# Engineering a minibinder against a DUF5659 domain-containing protein

The target was a DUF5659 domain-containing protein from Bacteria candidate phyla.

Target sequence, possibly a single domain: MTSDYYVNKYFETSDLGLAAALVTASYPIDHLDKHDNSKVKFVFSRDDGMDEIIQLYWANELKLSLLSYFNNLKMLKNRIYSNES

Starting binder sequence: SSLFSDDDVLSEEELEELREEFDEFHEEMLEDLDEDPDLDPETREEYKQALEAFRQAFDAWVEEARKKS

Structure prediction before any mutation:
């Protein structure tokens, strides 16, 4: 159960593409929540600038460095399947 | 222009190396997703869709980069 404090401080997503986009846009992952092995959650510290990135991502209007995005996807894959969070 | 941009111009050899690295990553990720017994079917499909979207963006990016090289 997520508290009001937790919701106000963190943004969670299970969407791999969005998580890579946020990291590429300079919003690093705070941690991965792997309590439910069937669905990894990518947890970010909430920041006002993230809302615009998220909106642009879903509108398919976000412009990112492909090389950075690719490197960040590789990093996320490694974190999903490693013992580290 | 494309969804992705790049500040550097890559040589044809560098583009080939990047393509090989991407193909390896893409194949490995699909294998990991198919071999993960704990992953629910909806999340597995979401990851595959994200990977396919990126593959399409990667292909377009490489094609545009070759026009600059």
């Amino acid at each position: 159960m997520t508290s009001d404090y937790y919701v106000n401080k963190y943004f969670e997503t299970s969407d791999l593409g969005l998580a890579a986009a946020l990291v590429t846009a300079s919003y690093p992952i705070d941690h991965l929540d792997k309590h439910d092995n069937s669905k990894v959650k990518f947890v970010f510290s909430r920041d006002d600038g993230m809302d615009e990135i998220i909106q642009l991502y879903w509108a398919n209007e976000l412009k990112l460095s492909l090389l950075s995005y690719f490197n960040n996807l590789k990093m996320l894959k490694n974190r999903i399947y490693s013992n580290e969070s | 222009s494309s969804l992705f941009s790049d500040d550097d111009v890559l040589s044809e050899e560098e583009l080939e190396e990047l393509r090989e690295e991407f193909d390896e990553f893409h194949e490995e990720m699909l294998e990991d997703l198919d071999e993960d017994p704990d992953l629910d079917p909806e999340t597995r499909e979401e990851y595959k869709q994200a990977l396919e979207a990126f593959r399409q963006a990667f292909d377009a990016w490489v094609e545009e980069a070759r026009k600059k090289s």

All structures and binding outcomes below were predicted by computation, and none was measured.

## 1. Mutant T43A

Thr43, in the binder's second helix, only grazed target Ser38 and Lys39. With T43A, binding was predicted to be poorer than in the starting design. Ala43 rested against target Lys39, and binder Asp40 packed against target Ser38. These added contacts did not explain the decline.

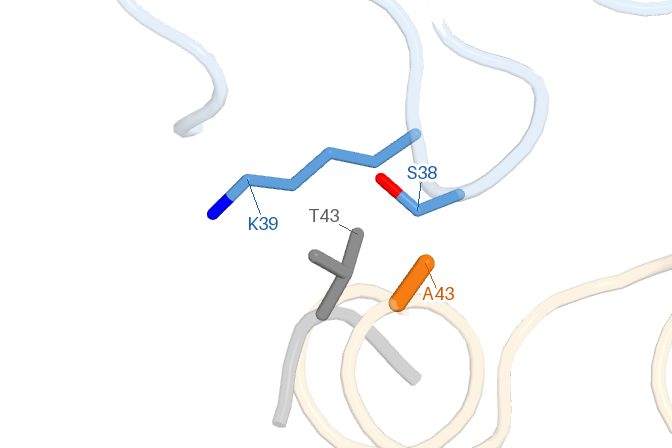
T43A, with the old side chain in gray, the new one in orange, and target Ser38 and Lys39 in blue. In every panel, a dashed line is a polar contact in that particular model; the text goes by what most predictions agree on, which may be fewer bonds.

## 2. Mutant L3I+S5L+D32R

In the binder's N-terminal loop, Leu3 lay against target Leu62, and Ser5 shared a backbone hydrogen bond with target Leu64. In its first helix, Asp32 formed a salt bridge with target Lys77 and touched target Tyr81. The three changes made the modelled binder hold less tightly.

Ile3 met target Asn60 and bonded to the Leu64 backbone, while Leu5 kept its backbone bond and reached target Lys63. Arg32 still touched target Tyr81, but the salt bridge was gone. Binder Glu28 gained contact with target Lys77, and binder Asp36 left Tyr81. Placing a positive charge near a lysine may have hurt, although that change was not tested alone.

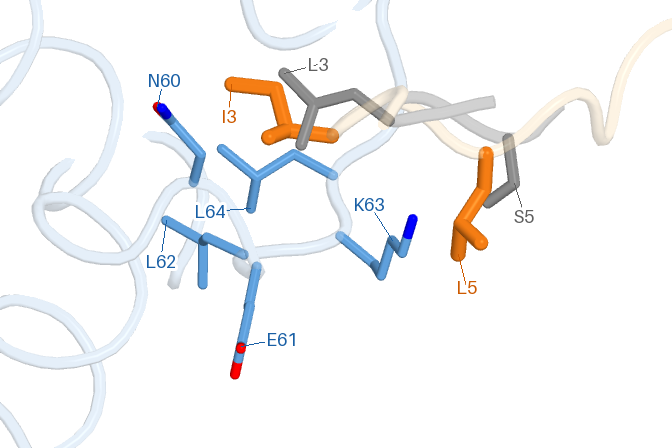
L3I and S5L beside the target segment from Asn60 to Leu64.

## 3. Mutant T43Y

T43Y put an aromatic ring in place of the binder threonine that brushed target Ser38 and Lys39. The change pushed predicted binding downward. Tyr43 lay against target Ser14 and Lys39. Both a smaller and a larger residue had now gained contact here yet fared worse, so contacts alone could not explain the preference for threonine.

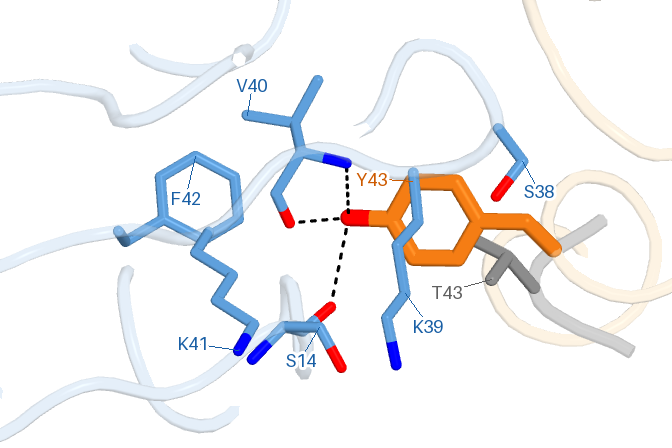
T43Y with target Ser14 and the stretch from Ser38 to Phe42.

## 4. Mutant D6S+Y47I+F54G

Binder Asp6, in the N-terminal loop, had no consistent partner. In the second helix, Tyr47 touched target Leu16 and Ile80, and Phe54 sat among target Leu66, Tyr69, Phe70 and Leu73. This mutant showed a large loss of predicted affinity.

It could not be placed reliably on the target. Glycine removes the entire ring and tends to destabilize helices, making F54G a plausible cause, but the loss of the Tyr47 ring may also have mattered.

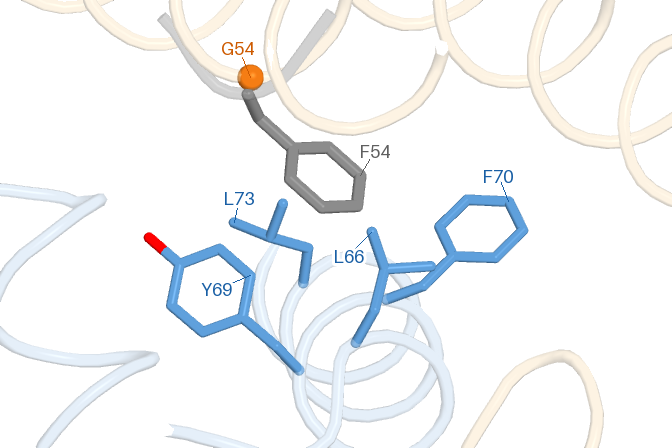
F54G overlaid on the earlier design's pose, with target Leu66, Tyr69, Phe70 and Leu73.

## 5. Mutant F4L+L33K+D36S

The binder's loop residue Phe4 contacted target Leu64, Ser65, Leu66 and Tyr69. Target Tyr81 was touched lightly by Leu33 in the binder's first helix and more fully by Asp36 in the following loop. With all three replaced, binding was expected to be far poorer.

No dependable binding geometry emerged. Leucine may have filled the Phe4 site less well, or Lys33 may have disturbed the binder's own packing; the effects could not be separated.

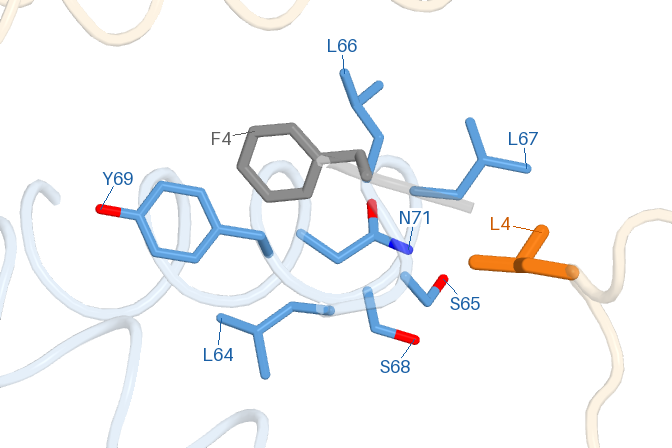
F4L overlaid on the earlier design's pose, with target residues including Leu64, Ser65, Leu66 and Tyr69.

## 6. Mutant E46R

Glu46, in the binder's second helix, made only glancing contact with target Ser14. Reversing its charge made the modelled binder hold far less tightly.

Arg46 grazed target Asp15 and Trp58. The loop between the binder's helices lost the contacts of Asp36, Asp38 and Asp40 with target Tyr81, Asn37 and Ser38, respectively. The longer, positive side chain may have shifted this end of the binder.

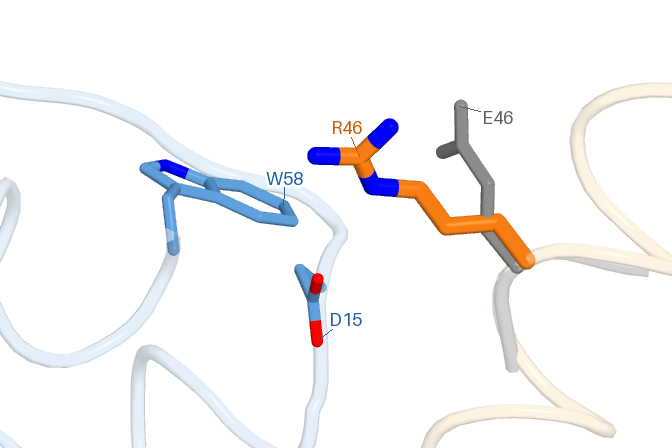
E46R near target Asp15 and Trp58, with the old binder overlaid on the new pose.

## 7. Mutant L33P

Leu33, late in the binder's first helix, just reached target Tyr81. Proline here pushed predicted binding sharply downward.

Pro33 had no lasting target contact. Binder Asp38 and Asp40 lost their interactions with target Asn37 and Ser38, and binder Phe4 left target Leu64. Proline lacks the amide hydrogen needed for helical hydrogen bonding, so it probably distorted the helix and the adjoining loop.

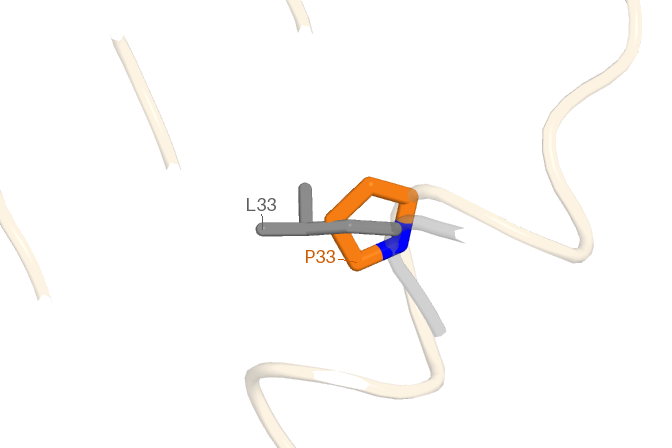
L33P, with the old binder overlaid on the new pose and no target residue near enough to draw.

## 8. Mutant S1D

Ser1, at the binder's N-terminus, had no stable contact with the target. S1D gave a large loss of predicted affinity. Asp1 merely brushed target Lys63, and the contacts offered no explanation for so large an effect.

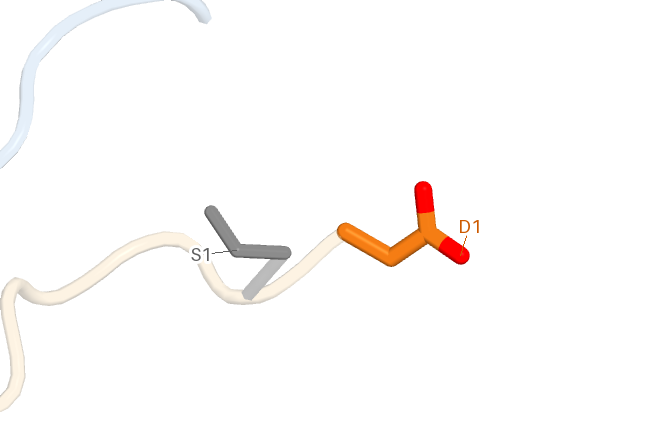
S1D, with the old binder overlaid on the new pose and no target residue within drawing range.

## 9. Mutant F25R

Phe25, in the binder's first helix, nestled among target Phe70, Leu73, Lys74 and Lys77. With arginine in its place, binding was predicted to be much poorer.

The mutant had no reliably defined position on the target. A phenyl ring can pack against both hydrophobic residues and the carbon chains of lysines. Arginine probably sacrificed that packing while bringing a positive charge close to both lysines.

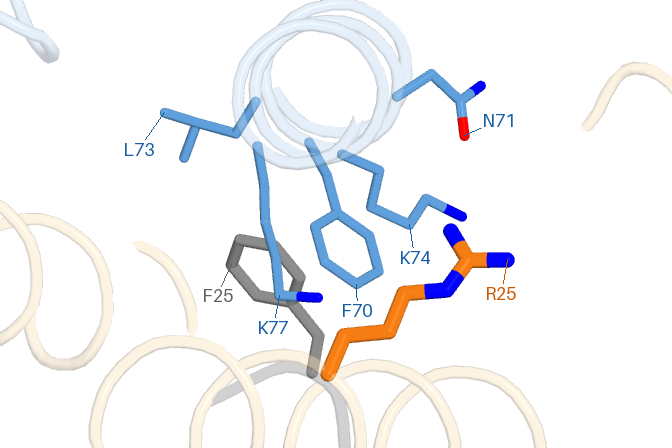
F25R overlaid on the earlier design's pose, with target Phe70, Asn71, Leu73, Lys74 and Lys77.

## 10. Mutant L3D+D6Y+Y47V

Binder Leu3 touched target Leu62, binder Asp6 had no regular partner, and binder Tyr47 met target Leu16 and Ile80. Together, the changes left the binder with a much weaker predicted hold.

The complex was too uncertain for contacts to be assigned. A charge beside target Leu62 and a shorter side chain at binder position 47 could each have cost hydrophobic packing, but neither was isolated.

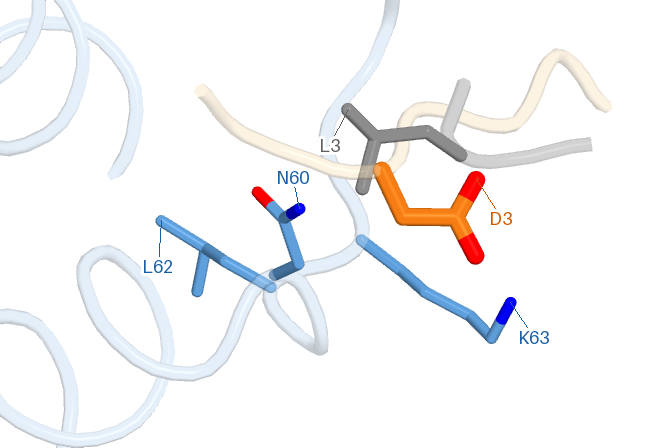
L3D with target Asn60, Leu62 and Lys63.

## 11. Mutant F58Y

Phe58, in the binder's second helix, leaned on target Leu66. F58Y left predicted binding about where it was. Tyr58 kept that contact, and binder Asp32 added packing against target Lys77. The ring apparently did the work, with the hydroxyl merely tolerated. The starting sequence remained the best design so far.

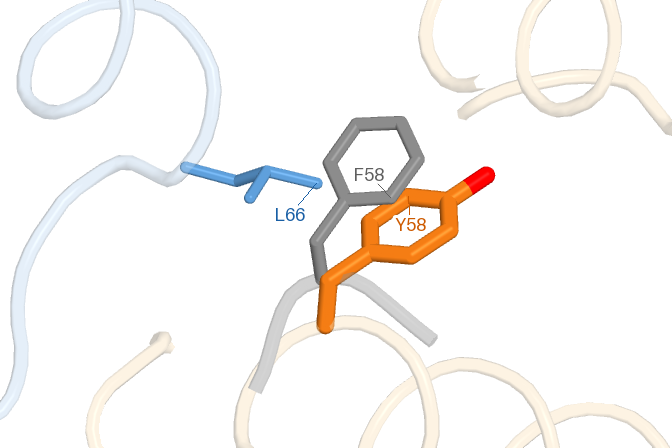
F58Y beside target Leu66.

## 12. Mutant M29F

Met29, in the binder's first helix, rested against target Lys77. M29F gave a gain in predicted affinity and became the best design so far.

Phe29 retained that contact and also reached target Leu16 and Tyr81. Farther away, binder Asp6 packed against target Ser65 and formed hydrogen bonds to it and to the Leu66 backbone. The broad, rigid ring probably covered the nonpolar surface near target Lys77 better than flexible methionine had. M29F was carried forward.

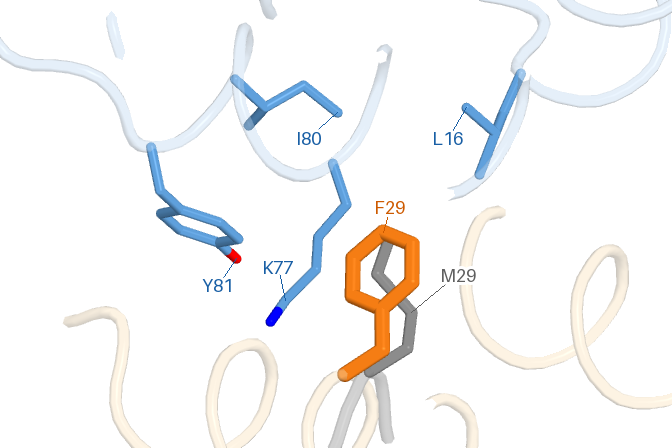
M29F with target Leu16, Lys77, Ile80 and Tyr81.

## 13. Mutant L39K

Leu39, in the loop between the binder's helices, lightly touched target Ser38. With L39K, binding was expected to be comparable to that of the M29F design. Lys39 made fuller contact with the same serine, and the tolerance of a charge suggested an exposed position. The change was not kept.

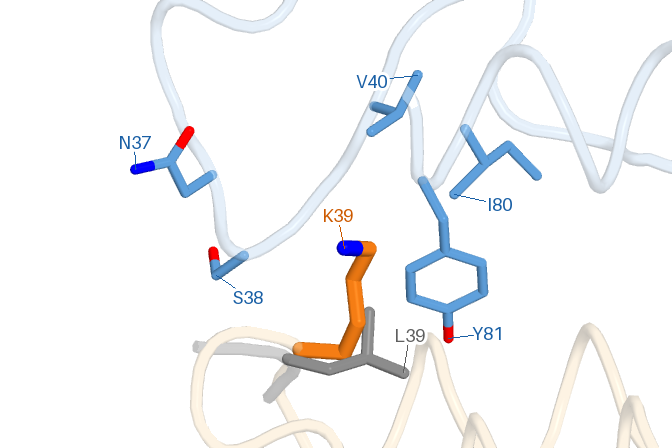
L39K with target Asn37, Ser38, Val40, Ile80 and Tyr81.

## 14. Mutant L18F+E28L+L39A

In the first helix of the best design so far, Leu18 contacted target Leu67 and Phe70, and Glu28 formed a salt bridge with target Lys77. Binder Leu39 grazed target Ser38. These changes made the modelled binder hold less tightly.

Phe18 added target Leu66 to its partners, while Leu28 only brushed target Lys77 and Ala39 still grazed target Ser38. The binder's N-terminal contacts also shifted: Asp8 replaced Asp6 in bonding to target Ser65, Leu3 reached target Tyr69, and Phe4 left target Leu64. Losing the salt bridge may have outweighed the added packing, though no single change could be blamed.

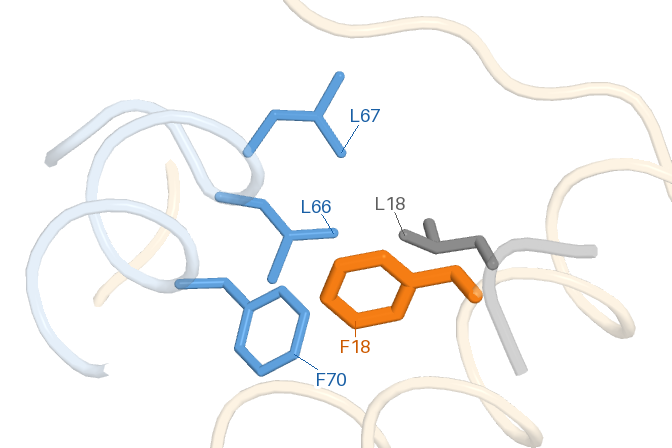
L18F with target Leu66, Leu67 and Phe70.

## 15. Mutant S1P+F4M+L18M

In the best design so far, Ser1 hydrogen-bonded to the backbone of target Asn60. Binder Phe4 touched target Leu64, Leu66 and Tyr69, and binder Leu18 touched target Leu67 and Phe70. The combination moved predicted binding downward.

Pro1 lay against target Tyr57. Met4 traded the ring's packing for contact with target Lys63 and a backbone bond to Leu64, and Met18 kept only target Leu67. Binder Ser2, Leu3 and Asp6 also lost interactions. Reduced coverage of the target's aromatic Tyr69 and Phe70 was one plausible cause.

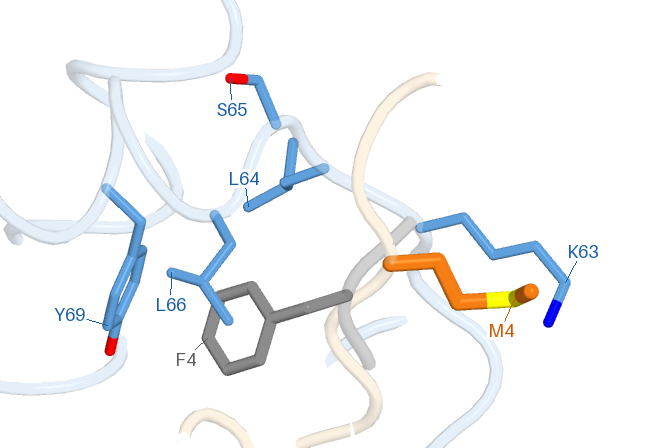
F4M with target Lys63, Leu64, Ser65, Leu66 and Tyr69.

## 16. Mutant L18D+E21N+F29Y

All three positions lay in the binder's first helix. Leu18 contacted target Leu67 and Phe70, Glu21 now only skimmed target Phe70 and Lys74, and Phe29 met target Leu16, Lys77 and Tyr81. The mutant showed a large loss of predicted affinity.

No trustworthy arrangement of the complex was found. Burying aspartate against hydrophobic residues was probably costly, although the new hydroxyl at position 29 or the lost charge at position 21 could have contributed.

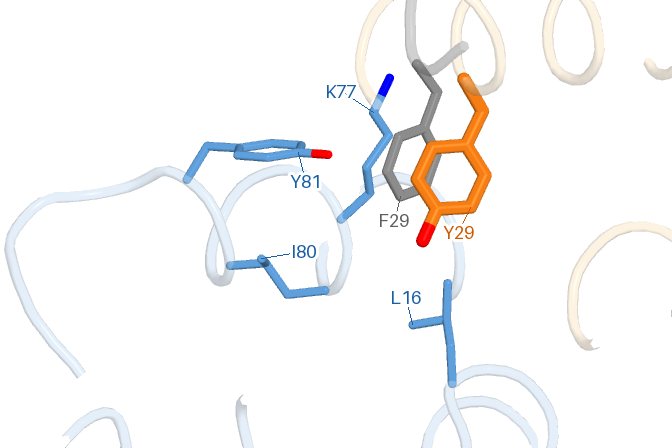
F29Y with target Leu16, Lys77, Ile80 and Tyr81.

## 17. Mutant S2V+E21D+A50F

The backbone of binder Ser2 hydrogen-bonded to target Lys63, and binder Glu21 skimmed target Phe70 and Lys74. Ala50, in the binder's second helix, had no persistent target contact. With these changes, binding was predicted to be better than with M29F alone, and all three were kept.

Val2 settled against target Tyr57, Leu64 and Tyr69. Asp21 touched target Phe70 and formed a salt bridge with Lys74, while Phe50 reached target Leu16, Gly17, Tyr69 and Leu73. Binder Ser1 and Leu3 gained backbone bonds with target Tyr57 and Leu62, respectively, and Leu3 exchanged packing on target Leu62 for Glu61. Binder Phe4 left target Leu64, and binder Asp6 lost its bond to target Ser65.

Wider hydrophobic coverage, backbone pairing and the salt bridge could all have helped, but their shares were not separable.

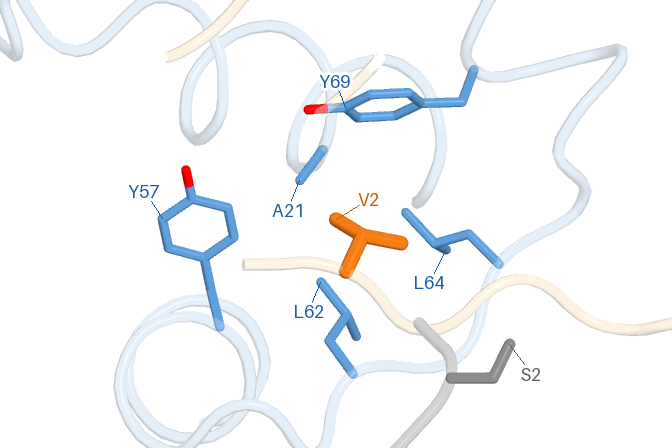
S2V with target Ala21, Tyr57, Leu62, Leu64 and Tyr69, the old binder being overlaid on the new pose.

## The resulting design and the target's preferences

The best design overall was S2V+E21D+M29F+A50F. It was predicted to bind far better than the starting design, through a confidently modelled interface.

Final binder sequence: SVLFSDDDVLSEEELEELREDFDEFHEEFLEDLDEDPDLDPETREEYKQFLEAFRQAFDAWVEEARKKS

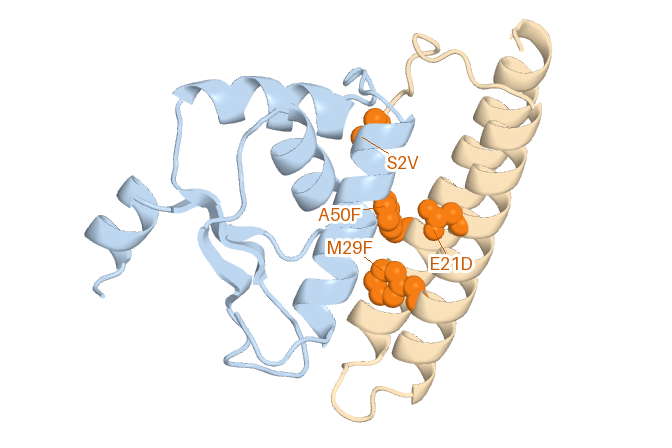
The whole final complex, with the target in pale blue, the binder in pale orange, and side chains that differ from the start as orange spheres.

The predictions favored broad hydrophobic coverage of target Leu66, Leu67, Tyr69, Phe70 and Leu73, extending to Leu16 and Tyr81. The binder supplied it with Leu18, Phe22, Phe25 and Phe29 from its first helix, and Tyr47, Phe50, Phe54, Phe58 and Trp61 from its second. Phe29 was the only improvement isolated as a single change, and position 58 accepted tyrosine.

Beside this core, the favored design set acids against lysines: binder Asp21 faced target Lys74, and binder Glu28 and Asp32 faced target Lys77. Its N-terminal loop combined nonpolar Val2, Leu3 and Phe4 with backbone bonds to target Tyr57, Leu62 and Leu64, while binder Asp38 and Asp40 engaged target Asn37 and Ser38.

The predictions argued against arginine at binder positions 25 and 46, proline at 33, aspartate at 1, and alanine or tyrosine at 43, so a position with little contact was not necessarily free to vary. Less directly, the combined mutants cautioned against shrinking the interface's aromatic residues, putting charges on its hydrophobic patches, or removing the acids that faced target Lys77.